# Editing a nanobody against a RelE/ParE family toxin

The target is a RelE/ParE family toxin from a type II toxin-antitoxin system of Myxococcota, possibly just one domain of it. The site lies mainly on two helices, with contributions from their connecting loop and a neighbouring strand.

Target sequence: MKRTLRVLPDAEAELQSAAMWYEEKRRGLGIEFVAVVDRAFQSVLENPEACPVWRPDRPYRKRLLKRFPYVVFFSVDAATVEIVAVAHAKRRPGYWLDRRR

The binder is a 125-residue nanobody, which starts as: EVQLVESGGGLVQPGGSLRLSCAASGFTFITSVIAWFRQAPGKEREGVSGILILIAATYYADSVKGRFTISSDNAKNTVYLQMNSLRPEDTAVYYCARARRPTTEMLKIEKEAYWGKGTLVTVSS

Every structure and outcome here is a computed prediction, untested by experiment. Numbering is sequential along each chain, without an antibody scheme. Edits are always in the binder, and each variant is built on and compared with the best design so far, the reference.

## 1. p.Thr31Ile and p.Leu52His

Binder Thr31, in CDR1, lies against target Val34, Asp38 and Phe41 and hydrogen-bonds to the aspartate. Leu52, in CDR2, covers target Ile31 and Val34. The pair is predicted to be strongly affinity-reducing.

Both new side chains keep those neighbours, but target Asp38 loses the hydrogen bond and its salt bridge to binder Arg98. A stranded carboxylate and a polar histidine on a hydrophobic patch could both contribute. The starting design remains the reference.

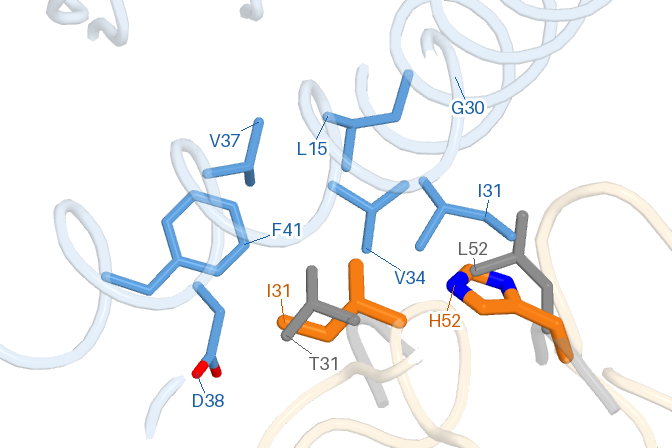
The p.Thr31Ile and p.Leu52His edits, old side chains gray and new ones orange, with target Ile31, Val34, Asp38 and Phe41 in blue. Only one of the repeated predictions is pictured each time, with dashes for its possible hydrogen bonds; the text goes by what most predictions agree on, which may be fewer bonds.

## 2. p.Thr31Tyr and p.Glu112Tyr

Binder Thr31 again gives up the small side chain that bonds to target Asp38, while Glu112, in CDR3, has no lasting contact. The predicted consequence for complex formation is a gain.

The pose shifts, and Tyr31 rests on target Val7, Glu12 and Leu15, hydrogen-bonding to the glutamate. Binder Arg98 loses its salt bridge, but Ala57 reaches target Ile31 and Thr58 gains a backbone hydrogen bond with target Arg27. This reseating plausibly explains the benefit, though neither edit is isolated. Both carry forward.

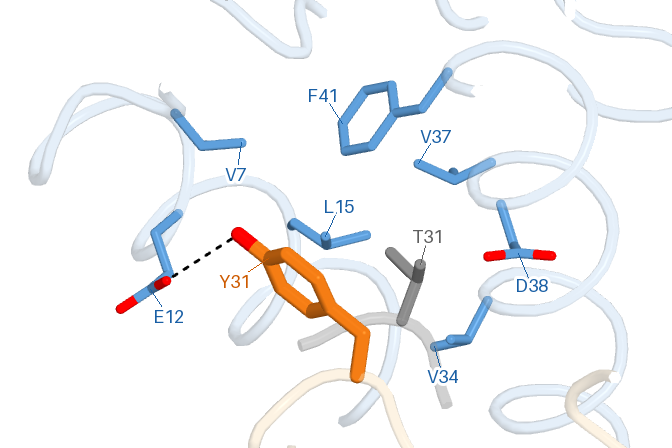
The p.Thr31Tyr edit among target Val7, Glu12, Leu15 and Asp38.

## 3. p.Leu54Val, p.Thr58Ile and p.Tyr59Phe

In CDR2, Leu54 contacts target Leu15 and Gln16, Thr58 bonds to target Arg27, and Tyr59 leans on that arginine and target Ile31. In this variant, the modelled interaction is weakened.

Val54 keeps the backbone hydrogen bond with target Gln16 but falls short of Leu15. Ile58 only grazes target Arg27, and Phe59 leaves it altogether. These losses probably add up.

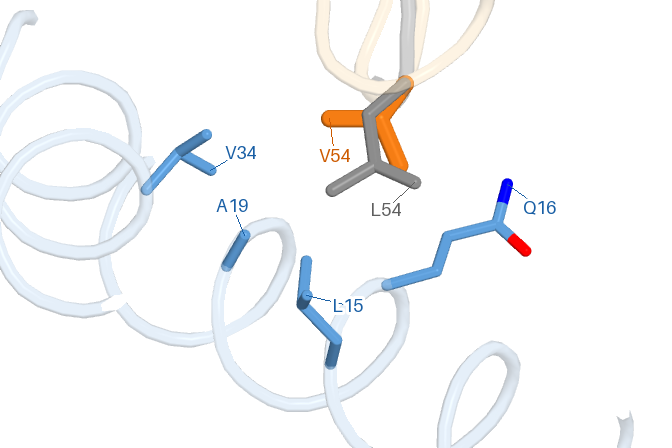
The p.Leu54Val edit beside target Leu15 and Gln16.

## 4. p.Ile55Met, p.Tyr59Val and p.Arg101Lys

Binder Ile55 sits among target Ala19, Met20, Glu23 and Gly30. Binder Tyr59 covers target Arg27 and Ile31, and CDR3's Arg101 pairs with target Asp38. All told, the variant is predicted to bind far more weakly.

Met55 fits much the same place, but Val59 loses contact, binder Thr58 loses its backbone bond, and Lys101 scarcely reaches the aspartate. Releasing both the target loop and the salt bridge is the likely cost.

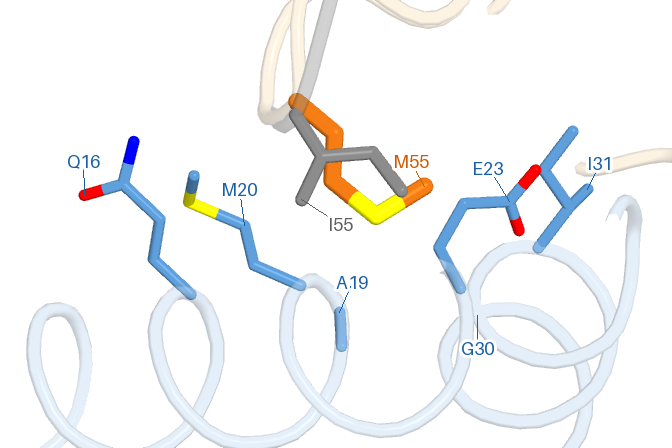
The p.Ile55Met edit among target Ala19, Met20, Glu23 and Gly30.

## 5. p.Thr58Glu, p.Tyr59Gln and p.Thr103Leu

Binder Thr58 and Tyr59 hold target Arg27, while Tyr59 and, marginally, CDR3's Thr103 touch target Ile31. This variant is expected to associate much less readily than the reference.

Glu58 has no stable partner, and Gln59 and Leu103 merely brush the isoleucine. Again the likely trouble is that CDR2 lets go of the target loop.

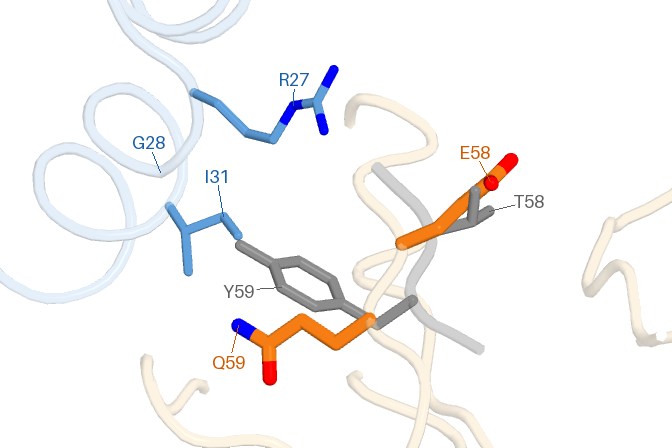
The p.Tyr59Gln and p.Thr58Glu edits near target Arg27, Gly28 and Ile31.

## 6. p.Tyr31Gln, p.Thr58Trp and p.Arg101Tyr

Binder Tyr31, Thr58 and Arg101 make polar links to target Glu12, Arg27 and Asp38, respectively. The combination is computed to be sharply affinity-reducing.

In a shifted pose, Gln31 moves to target Ala13 and Gln16, and Tyr101 lies on target Leu5, Val7 and Phe41 while bonding to Asp38. However, Trp58 finds no partner, and binder Leu54 loses target Leu15 and its backbone bond. The new contacts apparently cannot repay the disturbance to CDR2.

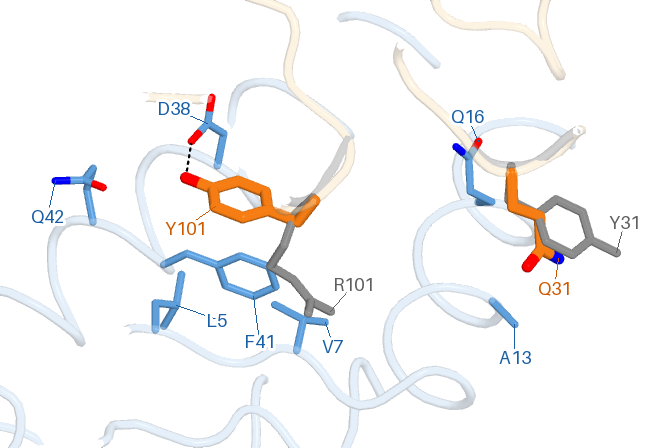
The p.Arg101Tyr and p.Tyr31Gln edits near target Gln16, Asp38 and Phe41, with the old binder laid onto the new pose.

## 7. p.Tyr31Arg, p.Leu52Phe and p.Leu54Ile

Binder Tyr31 touches target Val7, Glu12 and Leu15, and the two leucines cover target Ile31 and Val34, and Leu15 and Gln16, respectively. For complex formation, the prediction is a loss.

Arg31 forms a salt bridge with target Glu12 and lies along Leu15 and Phe41. Phe52 and Ile54 keep the old partners, yet binder Ala57 and Met106 come off target Ile31, and binder Ile55 off target Gly30. The reshaped CDR2 side chains may be displacing their neighbours.

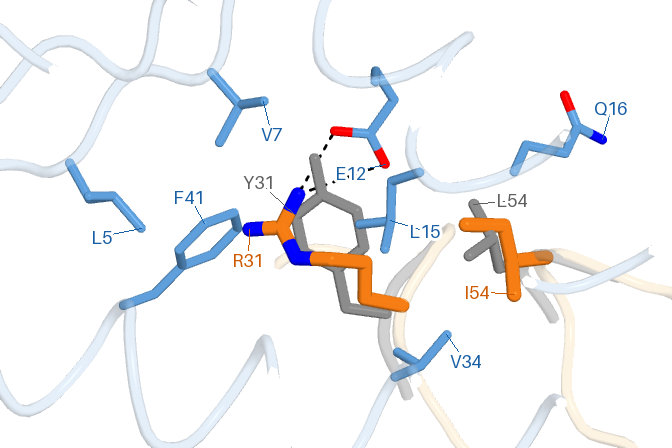
The p.Tyr31Arg and p.Leu54Ile edits with target Glu12, Leu15, Gln16 and Phe41.

## 8. p.Ile30His and p.Tyr31Leu

In CDR1, Ile30 just skims target Glu12, the hydrogen-bond partner of binder Tyr31. Here the predicted interaction is essentially preserved.

His30 takes over bonding to the glutamate, and Leu31 settles against target Phe41. The two seem to share the tyrosine's polar and hydrophobic roles. The reference is unchanged.

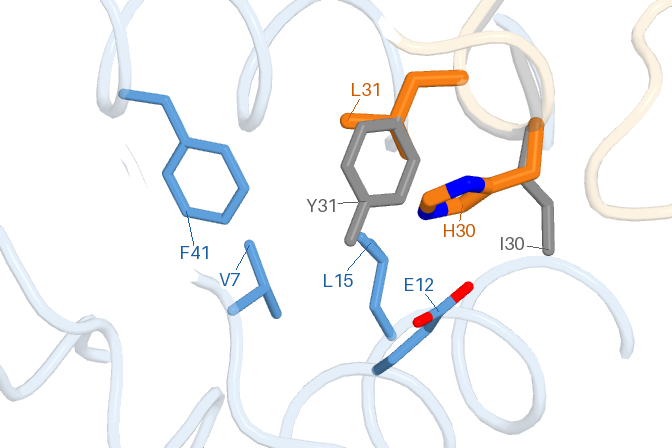
The p.Tyr31Leu and p.Ile30His edits with target Val7, Glu12, Leu15 and Phe41.

## 9. p.Tyr31Arg, p.Glu105Lys and p.Lys111Glu

Binder Tyr31 sits on target Val7, Glu12 and Leu15, whereas Glu105 and Lys111, in CDR3, make no persistent contact. Overall, the variant is predicted to bind more strongly.

Arg31 again pairs with target Glu12 and contacts Leu15 and Phe41, although binder Arg101 loses its salt bridge. Arginine's aliphatic stem and charged tip seem suited to a hydrophobic patch beside a carboxylate. Still, the same contacts accompany a loss in variant 7, so the other edits matter, and contacts do not explain what the two charge reversals add. All three edits enter the reference.

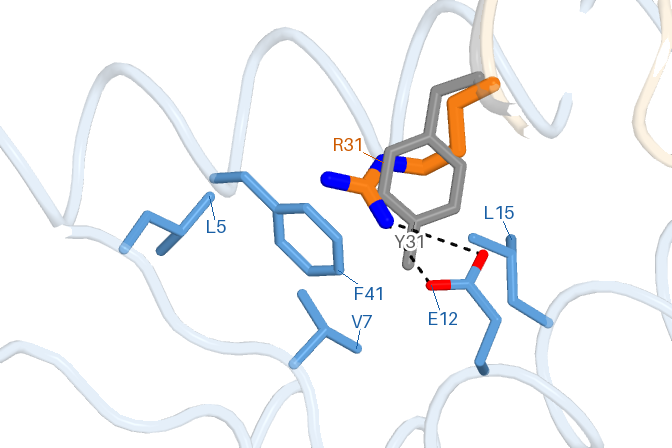
The p.Tyr31Arg edit with target Glu12, Leu15 and Phe41.

## 10. p.Tyr59Trp, p.Pro102Tyr and p.Thr104His

Binder Tyr59 rests on target Arg27 and Ile31. In CDR3, Pro102 fits against target Val34, Ala35 and Asp38, and Thr104 against target Gly28 and Ile31. The variant is modelled as associating far less readily.

Trp59 disengages and binder Thr58 loses its backbone bond. Tyr102 gives up target Ala35, while His104 trades target Gly28 for Glu32. The larger rings probably cannot sit as close to this surface.

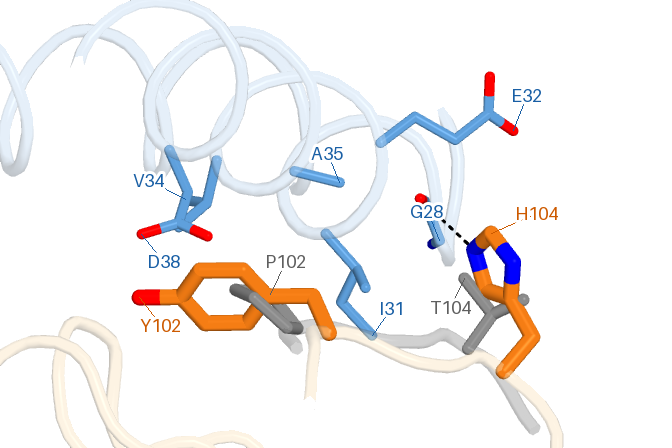
The p.Pro102Tyr and p.Thr104His edits along target Gly28, Glu32, Val34 and Ala35.

## 11. p.Arg101Asp and p.Thr103Met

Binder Arg101 now only grazes target Asp38, as binder Thr103 does target Ile31. These edits are predicted to be heavily affinity-reducing.

Met103 remains marginal, but Asp101 puts a negative charge near the target aspartate. Repulsion is the likeliest explanation, even though binder Arg31 gains a salt bridge to that same residue.

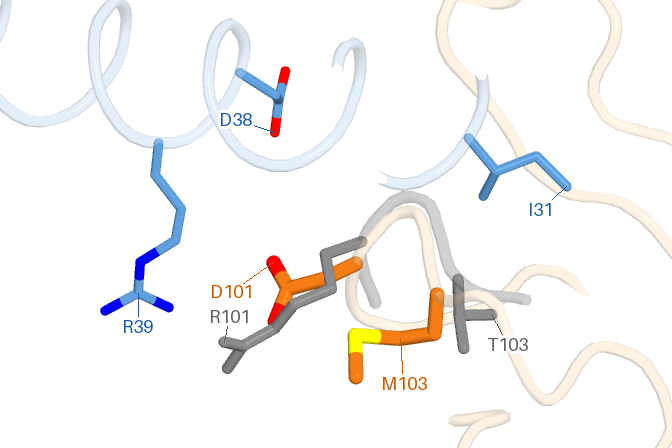
The p.Arg101Asp and p.Thr103Met edits near target Ile31, Asp38 and Arg39.

## 12. p.Arg31Tyr, p.Pro102Phe and p.Met106Ile

Binder Arg31 engages target Glu12, Leu15 and Phe41. In CDR3, Pro102 meets target Val34, Ala35 and Asp38, and Met106 touches target Ile31. The computed effect on complex formation is a large loss.

The restored tyrosine holds only the glutamate. Phe102 and Ile106 keep their partners, but binder Leu52 leaves target Val34 and binder Ala57 leaves target Ile31. Since tyrosine serves well in variant 2, crowding from CDR3 is a reasonable suspect.

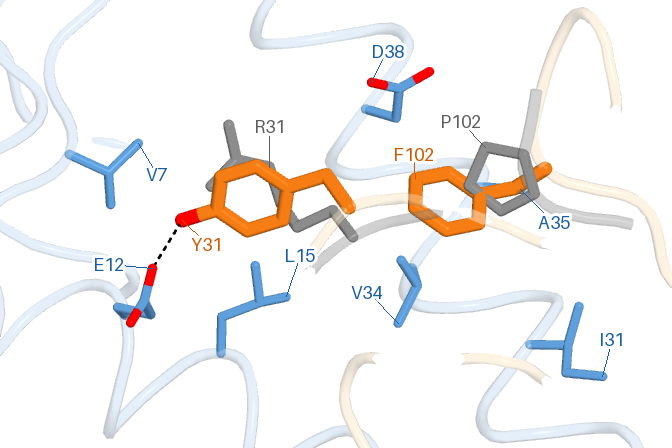
The p.Arg31Tyr and p.Pro102Phe edits with target Glu12, Val34, Ala35 and Asp38.

## 13. p.Leu52Tyr and p.Thr103Ser

Binder Leu52 covers target Ile31 and Val34, with binder Thr103 at the fringe of that isoleucine. In this variant, the predicted interaction is greatly weakened.

Both replacements retain those contacts, but binder Thr104 lifts off target Gly28 and binder Met106 off target Ile31. As in variant 7, a ring at position 52 may prop neighbouring residues away.

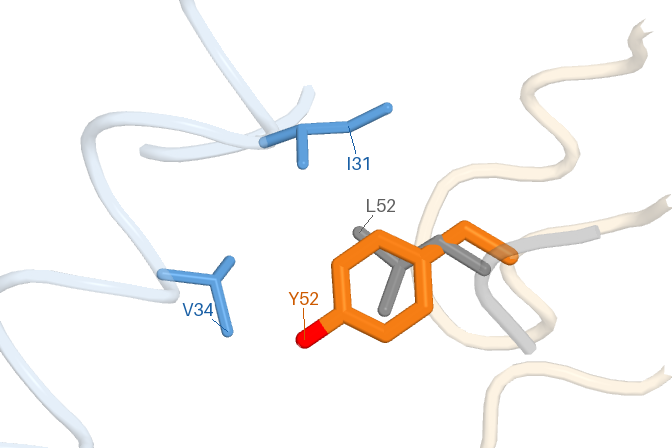
The p.Leu52Tyr edit against target Ile31 and Val34.

## 14. p.Leu54Trp, p.Thr58Val and p.Pro102Leu

Binder Leu54 and Thr58 make backbone hydrogen bonds with target Gln16 and Arg27, and binder Pro102 sits around target Ala35. Taken together, the edits are expected to give much weaker binding.

The nanobody adopts a different pose, lacking both bonds. Trp54 moves to target Ala19, Met20 and Glu23, Val58 is disengaged, and Leu102 meets target Glu12, Gln16 and Val34. Tryptophan may simply be too large for the leucine's place.

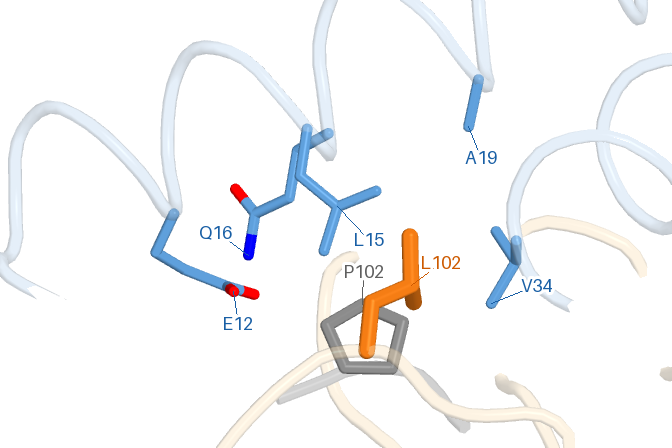
The p.Pro102Leu edit near target Glu12, Gln16 and Val34, with the old binder superposed on the new pose.

## 15. p.Leu52Phe, p.Leu54Gln and p.Ala57Val

Binder Leu52 and Ala57 share target Ile31, while binder Leu54 lies on target Leu15 and Gln16. This variant is predicted to associate far less readily than the reference.

Phe52 keeps its contacts and Val57 adds target Glu23. Gln54 hydrogen-bonds to target Glu12 but gives up the leucine's packing. Binder Arg31 and Tyr59 also lose their hydrophobic partners, suggesting that one extra hydrogen bond is poor compensation.

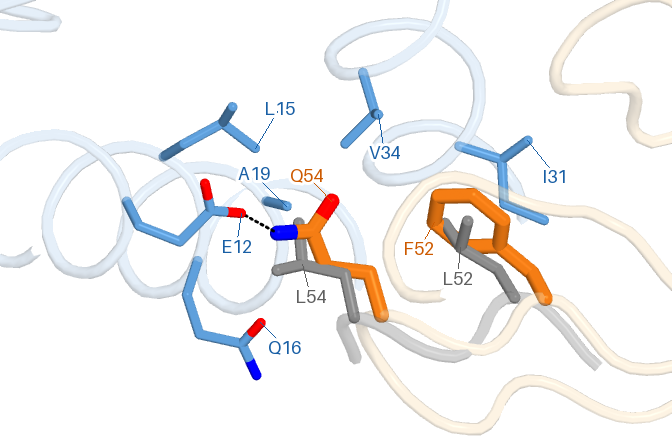
The p.Leu54Gln and p.Leu52Phe edits with target Glu12, Gln16, Ile31 and Val34.

## 16. p.Ala57Val, p.Pro102Leu and p.Thr104Ser

Binder Ala57 and Thr104 flank target Ile31, and binder Pro102 spans target Val34, Ala35 and Asp38. The set is modelled as affinity-reducing.

Val57 turns to target Glu23, Leu102 loses the aspartate, and Ser104 hardly reaches the isoleucine, which binder Met106 also leaves. Uncovering target Ile31 probably outweighs a new salt bridge from binder Arg31 to target Asp38.

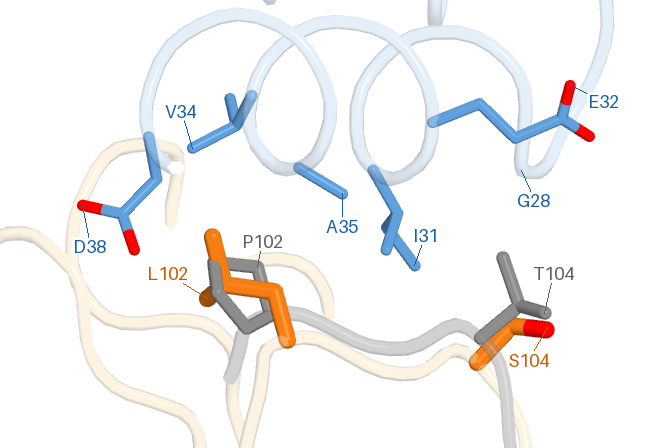
The p.Pro102Leu and p.Thr104Ser edits along target Ile31, Val34, Ala35 and Asp38.

## 17. p.Ile30Thr, p.Lys105Glu and p.Tyr112Met

Binder Ile30 brushes target Glu12, and binder Lys105 and Tyr112 have no consistent contact. The prediction for complex formation is no appreciable difference.

Thr30 hydrogen-bonds to the glutamate, while the other two positions stay clear of the target. The new bond may do little more than replace one to water. The reference stands.

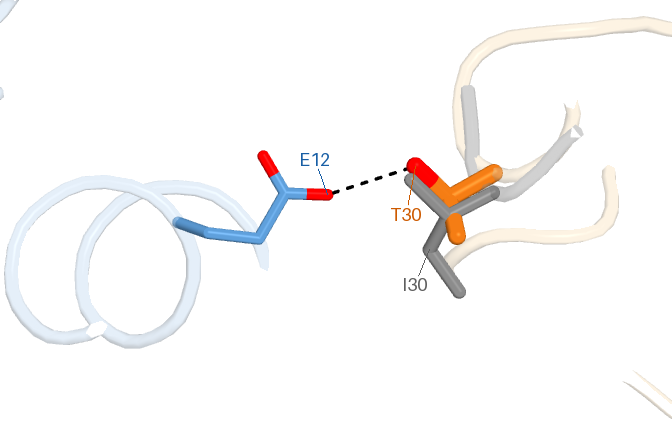
The p.Ile30Thr edit beside target Glu12.

## The final design and what the target wants

The best design is variant 9, carrying p.Thr31Arg, p.Glu105Lys, p.Lys111Glu and p.Glu112Tyr relative to the start. It is predicted to bind far better than the starting nanobody, with a confidently modelled interface.

Final sequence: EVQLVESGGGLVQPGGSLRLSCAASGFTFIRSVIAWFRQAPGKEREGVSGILILIAATYYADSVKGRFTISSDNAKNTVYLQMNSLRPEDTAVYYCARARRPTTKMLKIEEYAYWGKGTLVTVSS

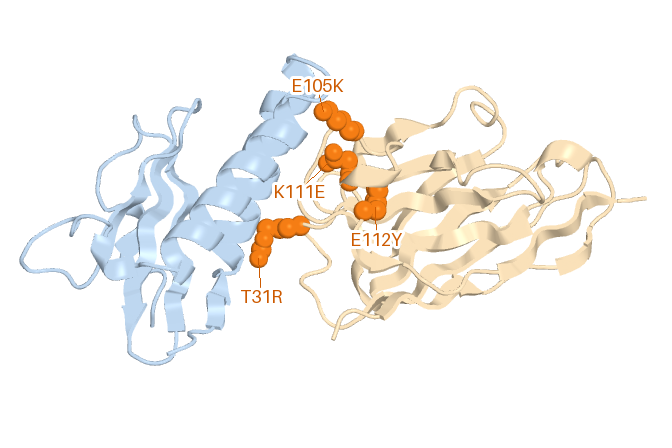
The final complex, target in pale blue and binder in pale orange, with side chains that differ from the start as orange spheres.

The predictions favor a CDR1 that offers target Glu12 a polar partner while covering the adjacent hydrophobic surface. Binder Arg31 does both, as does tyrosine in an earlier reference. Edits always come in groups, however, so individual preferences are inferences, and the noncontacting changes at binder positions 105, 111 and 112 remain unexplained.

In CDR2, they favor aliphatic side chains of moderate size: Leu52 on target Ile31 and Val34, Leu54 on target Leu15 and Gln16, and Ile55 around target Ala19 and Met20. A small Ala57, with Thr58 and Tyr59, completes the hold on target Arg27 and Ile31. In CDR3, they favor compact Pro102 against the target helix, with Thr104 and Met106 closing around target Ile31.

They disfavor aromatic bulk at binder positions 52 and 102, a negative charge at binder position 101 beside target Asp38, and combinations that uncover target Ile31 or break the backbone hydrogen bonds with target Gln16 and Arg27.